Fitting an antibody to a charged face of Cas2

How does an antibody grip a surface where greasy side chains lie among long, flexible, positively charged ones? Burying a charge costs it contact with water, so covering one kind of residue means accommodating the other. That is the problem posed by this largely helical site on the CRISPR-associated endoribonuclease Cas2 from Chloroflexota. All structures here are computed, and every ranking is a prediction of binding rather than a measurement.

Target: MAKGRGGKDGERQRAIEPGESLTVRNRRRWFVVSYDIPDDRRRTKVMKTLNGFGKRVQYSVFECDLKQSDLERLCTLLRRLIDERQDDVRIYGLCDLCVDKVVMLGLAQRHASRAYVVV

Starting antibody Fv: VH: QVQLKQSGPGLVQPSQSLSITCTVSGFSLDDNDVHWVRQSPGKGLEWLGLIRSGGITNYSPAFISRLSISEDNSKSQVFFKMNSLQADDTAIYFCARLLITPRGIAMDYWGQGTSVTVSS VL: DIVMTQSQKFMSTTVGDRVSITCKASQNINDFLAWYQQKPGQSPKLLIYSASSRYTGVPDRFTGSGSGTDFTLTISNMQSEDLADYFCQQFIDYPSMTFGGGTKLEIK

Computed backbone of the complex, before any changes:
């Protein structure tokens, strides 16, 4: 995952990296966010933040429909919350065809692509 | 120049709905959060909810049953609707932009406020 | 829920004085705190973010300090235009970011 360079609206704009098109930057993609955070208070705050960006599908797993600027904002929020020496957060981007290949077993339900309501 | 301008009625009958429009300029709703906060003499400042890019919303548990936030990005407008108003909903209602940067997080620009009185 | 407490509801001061306004969080919020100024009939204006970082255009006489649970906004060389309500807000529980009850500065 490429490291962004600041934000928008009075902050430094992230430059488009070599090989990254404007279409890719503005396109929404599914992201799976998985975290392993031993501290209960930091873990709860990470979960609350992710509720603003996606849906919790397992105790420490969220699915989020994000464009690149949303991902950058989420990463900014999470970086301020975690202890980089103890906490592990992984964010996997799925292409549209890869989403169709996801296998769901048990109680898993696929929620609507590109649209969701966060409660 | 970043601005948030609010409109909507100031006097509301009990049990009716409140609607406020927040029109933004100088920034994109696609790339920014807009939050709603109210201020009353008895409860001070209370966070109500937010909307961000893609129409994604999050609501305070205290208001979720009667609050709806939506947007029209082509007009740079955010719509706030709260149902079933009672006297204790009398407050000044604000929309505000949330600034999220590596250096810090804060509400850096606020609308002028909409004073709402729920007549008894 | 994180409760933000500003124990001093009112403070009387004079022009030129040094004034300190306190804000206490019910749990550790690191440096995730902002300070706002609100004049009568106006919306809040951001003064300090990240506990101690001055927002653009805010005069040097406004200083934020503290971390964890105890925070202070200090106004040195108090000016008449600094008479206002002052609020703190925590940002560690995004998106539900609670506010302090406010401190009103008044002239003696």

Numbering runs sequentially along each chain. Antibody residues are marked heavy or light, and unmarked residues belong to Cas2. Each variant is built on, and compared with, the best design so far: the incumbent.

Problem: What do heavy D33K in CDR-H1 and heavy R52A in CDR-H2 do together?

Solution: The variant ranks lower, and no reliable pose emerges. Heavy R52 had paired with D70, rested against F53 and hydrogen-bonded to the backbone of G52 and F53. Alanine's methyl cannot replace that, and the new lysine may be repelled by nearby R73.

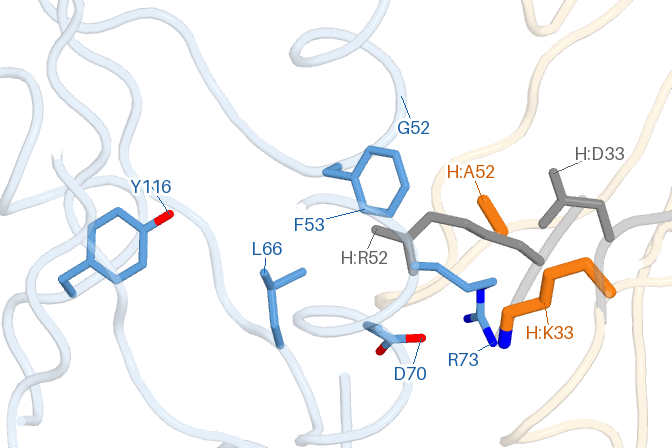
Heavy R52A and D33K near G52, F53, D70 and R73, with old side chains gray, new ones orange and target residues blue. Throughout, dashed lines are the polar contacts of just the one model drawn; some don't hold up in repeat predictions, and the text doesn't count them.

Problem: How about heavy D30E in CDR-H1 with heavy I100W in CDR-H3?

Solution: It ranks lower, with its placement uncertain. Heavy D30 had bonded to K67 through its backbone, while heavy I100 nestled against R73, T76 and L77. Tryptophan may be too bulky for that spot.

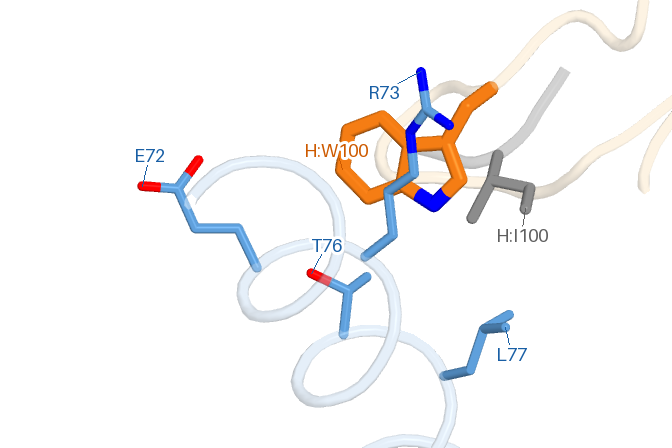
Heavy I100W beside R73, T76 and L77.

Problem: What follows from heavy G104D in CDR-H3 and light Y94W in CDR-L3?

Solution: A lower rank, again without a trustworthy pose. Light Y94 had lain against T49, F53 and L77, where a double ring may not fit. Heavy G104 only grazed R80, but replacing glycine could restrict the loop.

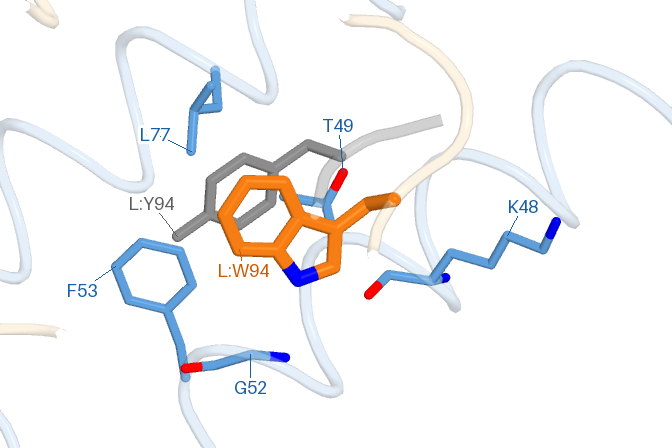
Light Y94W laid onto the earlier pose, near T49, F53 and L77.

Problem: Where do heavy N32D and light D93A leave the design?

Solution: Below the incumbent, with no dependable structure. Alanine gives up the salt bridges from light D93 to K45 and K48. An acid at heavy 32, formerly just brushing R73, may offer little in return.

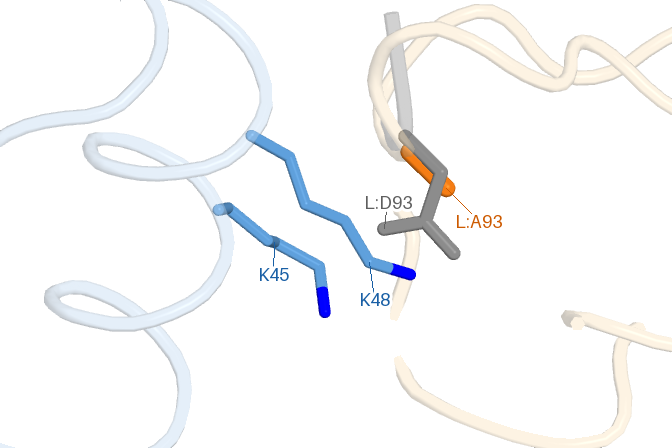
Light D93A laid onto the earlier pose, near K45 and K48.

Problem: What happens with light Q27E in CDR-L1 and light I92V in CDR-L3?

Solution: This variant ranks higher and becomes the incumbent. At light 27, a hydrogen bond to K45 becomes a salt bridge. The shorter valine keeps K45 but loses L81, while light D93 loses its bridge to K48 and heavy I105 leaves L77. The new charge pair plausibly outweighs these losses, though neither mutation is tested alone.

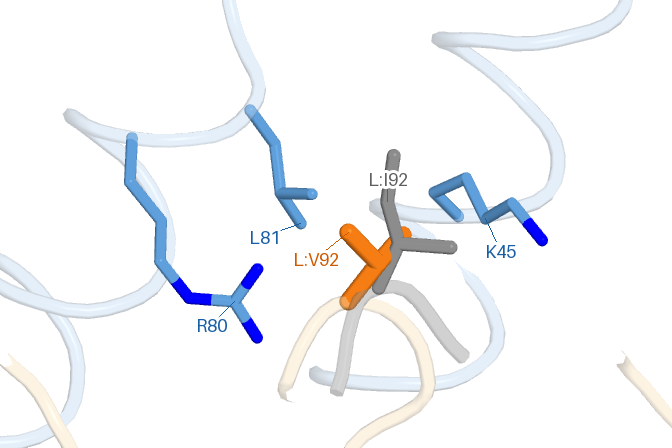
Light I92V beside K45, R80 and L81.

Problem: How do the neighboring mutations light D93N and Y94F fare?

Solution: They rank lower. Neutral asparagine forfeits the salt bridge to K45, a likely cost. Phenylalanine keeps the tyrosine's packing partners and adds a backbone hydrogen bond with T49.

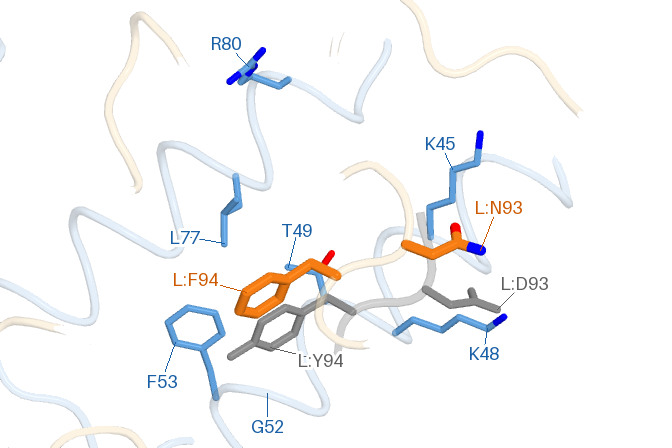
Light D93N and Y94F near K45, K48, T49, F53 and L77.

Problem: What about heavy D31S with heavy T101R?

Solution: The pair ranks lower. Serine at heavy 31 retains the backbone bond to R73 but loses the links to K67 and S69, although heavy D30 takes over the K67 salt bridge. The arginine, like the threonine before it, only skims T76, so it adds charge on a positive face without finding a partner.

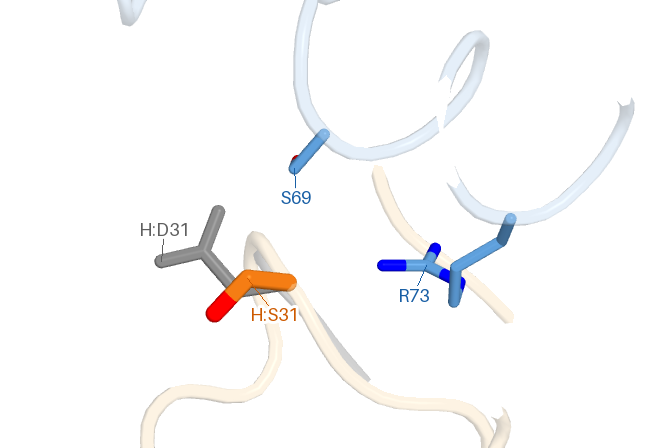
Heavy D31S near S69 and R73, with the old binder laid onto the new pose.

Problem: What comes of heavy A106G and light V92L?

Solution: The rank is about the same, so the incumbent stays. Leucine reaches L81 as well as K45, and heavy 106 makes no lasting contact in either form. The extra packing brings no evident net gain.

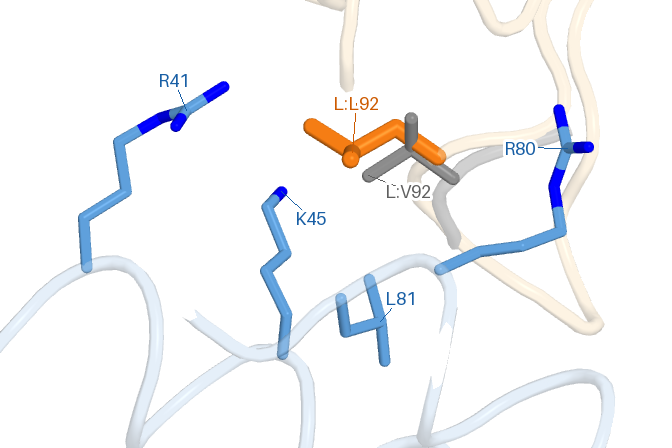
Light V92L beside K45, R80 and L81.

Problem: How does the design respond to heavy I100N and light Y94L?

Solution: It ranks far lower and has no credible pose. Both original residues packed against L77. One turns polar and the other loses its ring, probably weakening the nonpolar center from two sides.

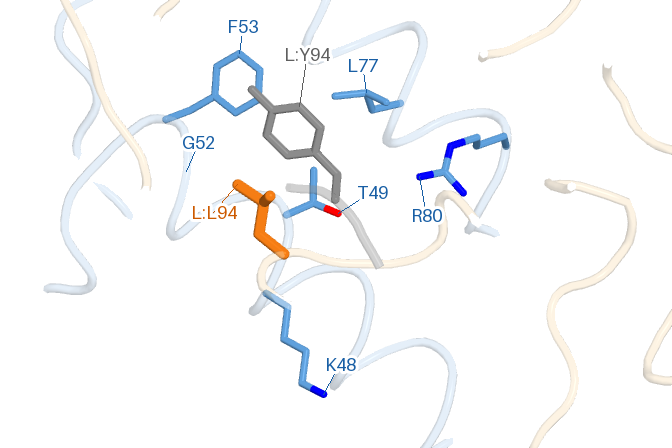
Light Y94L laid onto the earlier pose, near T49, F53 and L77.

Problem: And heavy I100L with light Y94T?

Solution: These also rank far lower, with the pose unresolved. Leucine stays greasy but branches differently from isoleucine, and threonine is probably too short to span T49, F53 and L77.

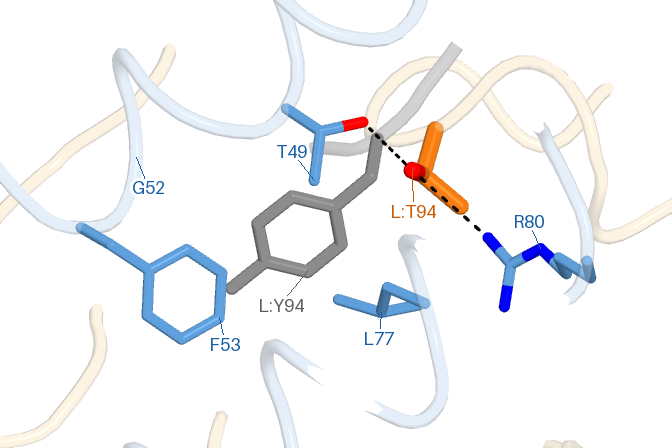
Light Y94T near T49, F53 and L77.

Problem: What is the effect of heavy N58I in CDR-H2 and light V92I?

Solution: The variant ranks higher and takes over as incumbent. The pose shifts, and heavy 58 goes from brushing N51 and G52 to packing against G52, V117 and V119. Light 92, isoleucine again, regains L81, while light Y94 loses T49. Since leucine also reached L81 without a net gain, the new nonpolar contacts at heavy 58 are the likelier explanation.

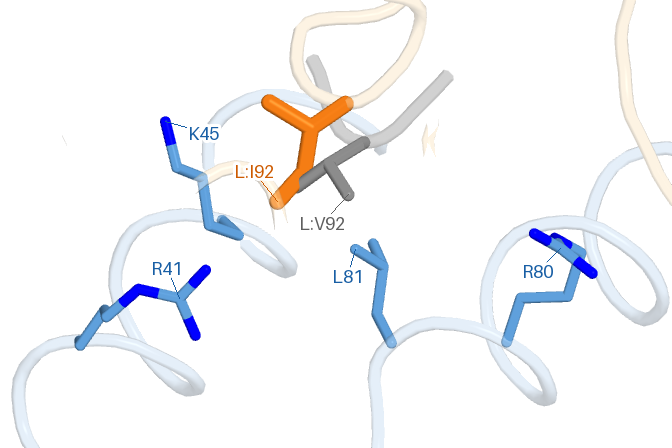
Light V92I beside K45, R80 and L81.

Problem: How do heavy R103S in CDR-H3 and light P95T in CDR-L3 compare?

Solution: They rank lower. In a shifted pose, heavy 103 loses its backbone hydrogen bond to R80. Light 95 trades packing on V119 for glancing contact with K48, N51 and G52. Either loss could matter.

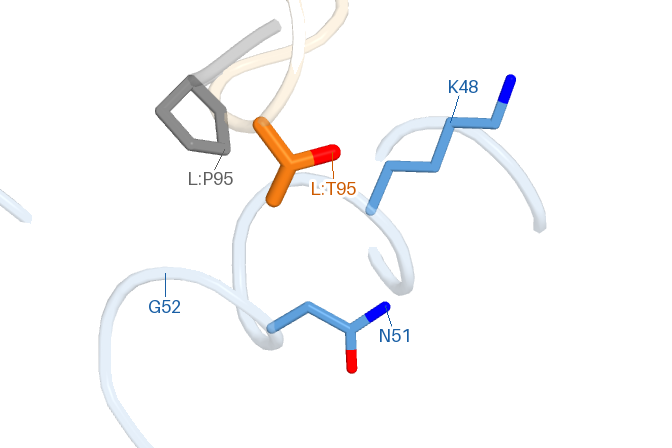
Light P95T near K48, N51 and G52, with the old binder laid onto the new pose.

Problem: What do heavy R52Y and light Y94M bring?

Solution: A far lower rank. Tyrosine at heavy 52 packs only against G52, giving up the arginine's hydrogen bond, D70 salt bridge and packing on F53. Methionine keeps L77 but also leaves F53. Uncovering that ring from both sides probably hurts.

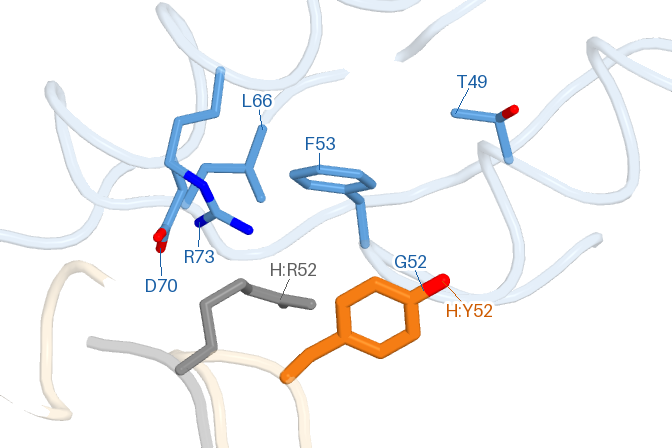
Heavy R52Y near G52, F53, D70 and R73.

Problem: Where does heavy Y59R in CDR-H2 with light Y94K land?

Solution: It ranks far lower, and the complex cannot be placed reliably. Heavy Y59 had leaned on Y116 and bonded backbone to backbone with V117, while light Y94 covered F53 and L77. Both mutations put charges where rings met largely nonpolar surface, a likely mismatch.

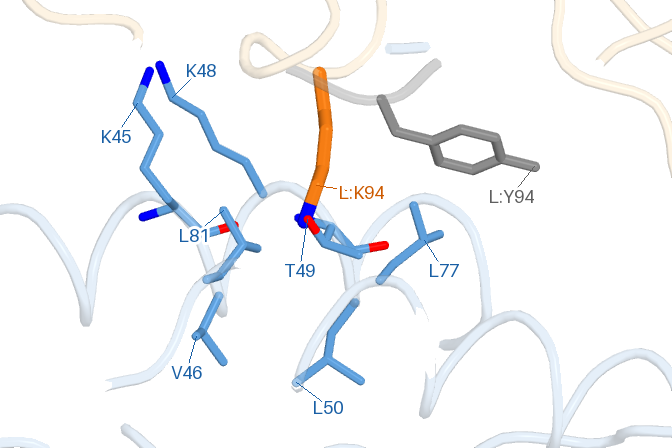
Light Y94K laid onto the earlier pose, near K48, T49 and L77.

Problem: What happens when light Y94F and P95T are combined?

Solution: The variant ranks higher and is the new incumbent. As the pose shifts, phenylalanine adds T49 and G52 to its packing on F53 and L77, and its backbone bonds with that of K48. Threonine leaves V119 for N51, and heavy R52 loses its D70 salt bridge. Each mutation appeared earlier in a lower-ranked pair, so context seems to matter: replacing rigid proline may let the ring settle better.

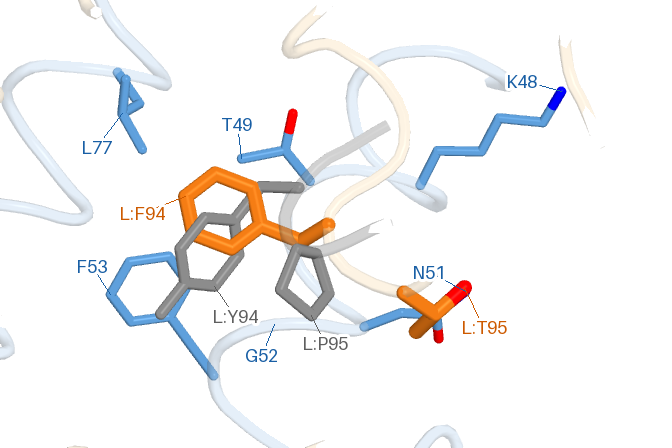
Light Y94F and P95T near K48, T49, N51, G52, F53 and L77, with the old binder laid onto the new pose.

Problem: How do heavy T101R and G104E in CDR-H3 perform?

Solution: They rank far lower. Neither new side chain does more than graze the target, and heavy P102 and R103 both lose backbone hydrogen bonds to R80. The loop may need glycine's flexibility to make those bonds.

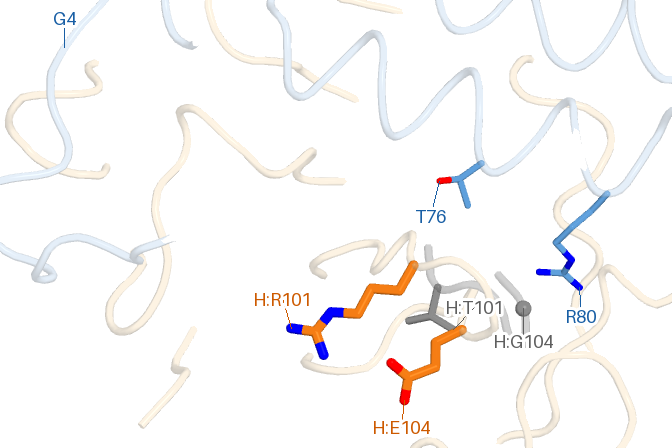
Heavy T101R and G104E near T76 and R80.

The best design overall carries heavy N58I and light Q27E, Y94F and P95T, with light 92 back at isoleucine. It ranks far higher than the start, and its predicted interface is moderately confident.

Final sequence: VH: QVQLKQSGPGLVQPSQSLSITCTVSGFSLDDNDVHWVRQSPGKGLEWLGLIRSGGITIYSPAFISRLSISEDNSKSQVFFKMNSLQADDTAIYFCARLLITPRGIAMDYWGQGTSVTVSS VL: DIVMTQSQKFMSTTVGDRVSITCKASENINDFLAWYQQKPGQSPKLLIYSASSRYTGVPDRFTGSGSGTDFTLTISNMQSEDLADYFCQQFIDFTSMTFGGGTKLEIK

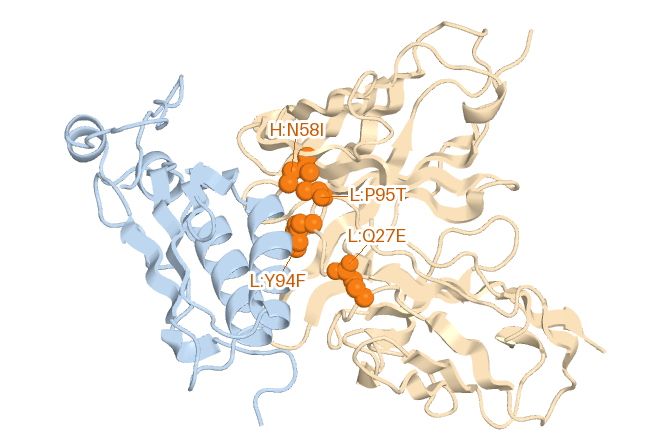
The final complex, with Cas2 pale blue, the antibody pale orange and side chains that differ from the start as orange spheres.

The predictions favor a nonpolar center ringed by acids. In the center, they prefer a single aromatic ring at light 94 over F53 and L77, best as phenylalanine beside light T95, with isoleucine at heavy 100 against L77 and at heavy 58 against G52. Heavy R52 helps cover F53 and bonds to the G52 backbone. Around the rim, heavy D30 pairs with K67, heavy D33 with R73, light E27 with K48 and light D31 with R80, while heavy D31 bonds to S69 and the CDR-H3 backbone holds R80.

Because mutations came in pairs, the warnings are inferences. The predictions disfavor removing the acids at heavy 31 or light 93, adding positive charges, replacing heavy R52 or G104, and putting oversized, polar or non-aromatic side chains at light 94, where this target seems to want one well-fitted ring.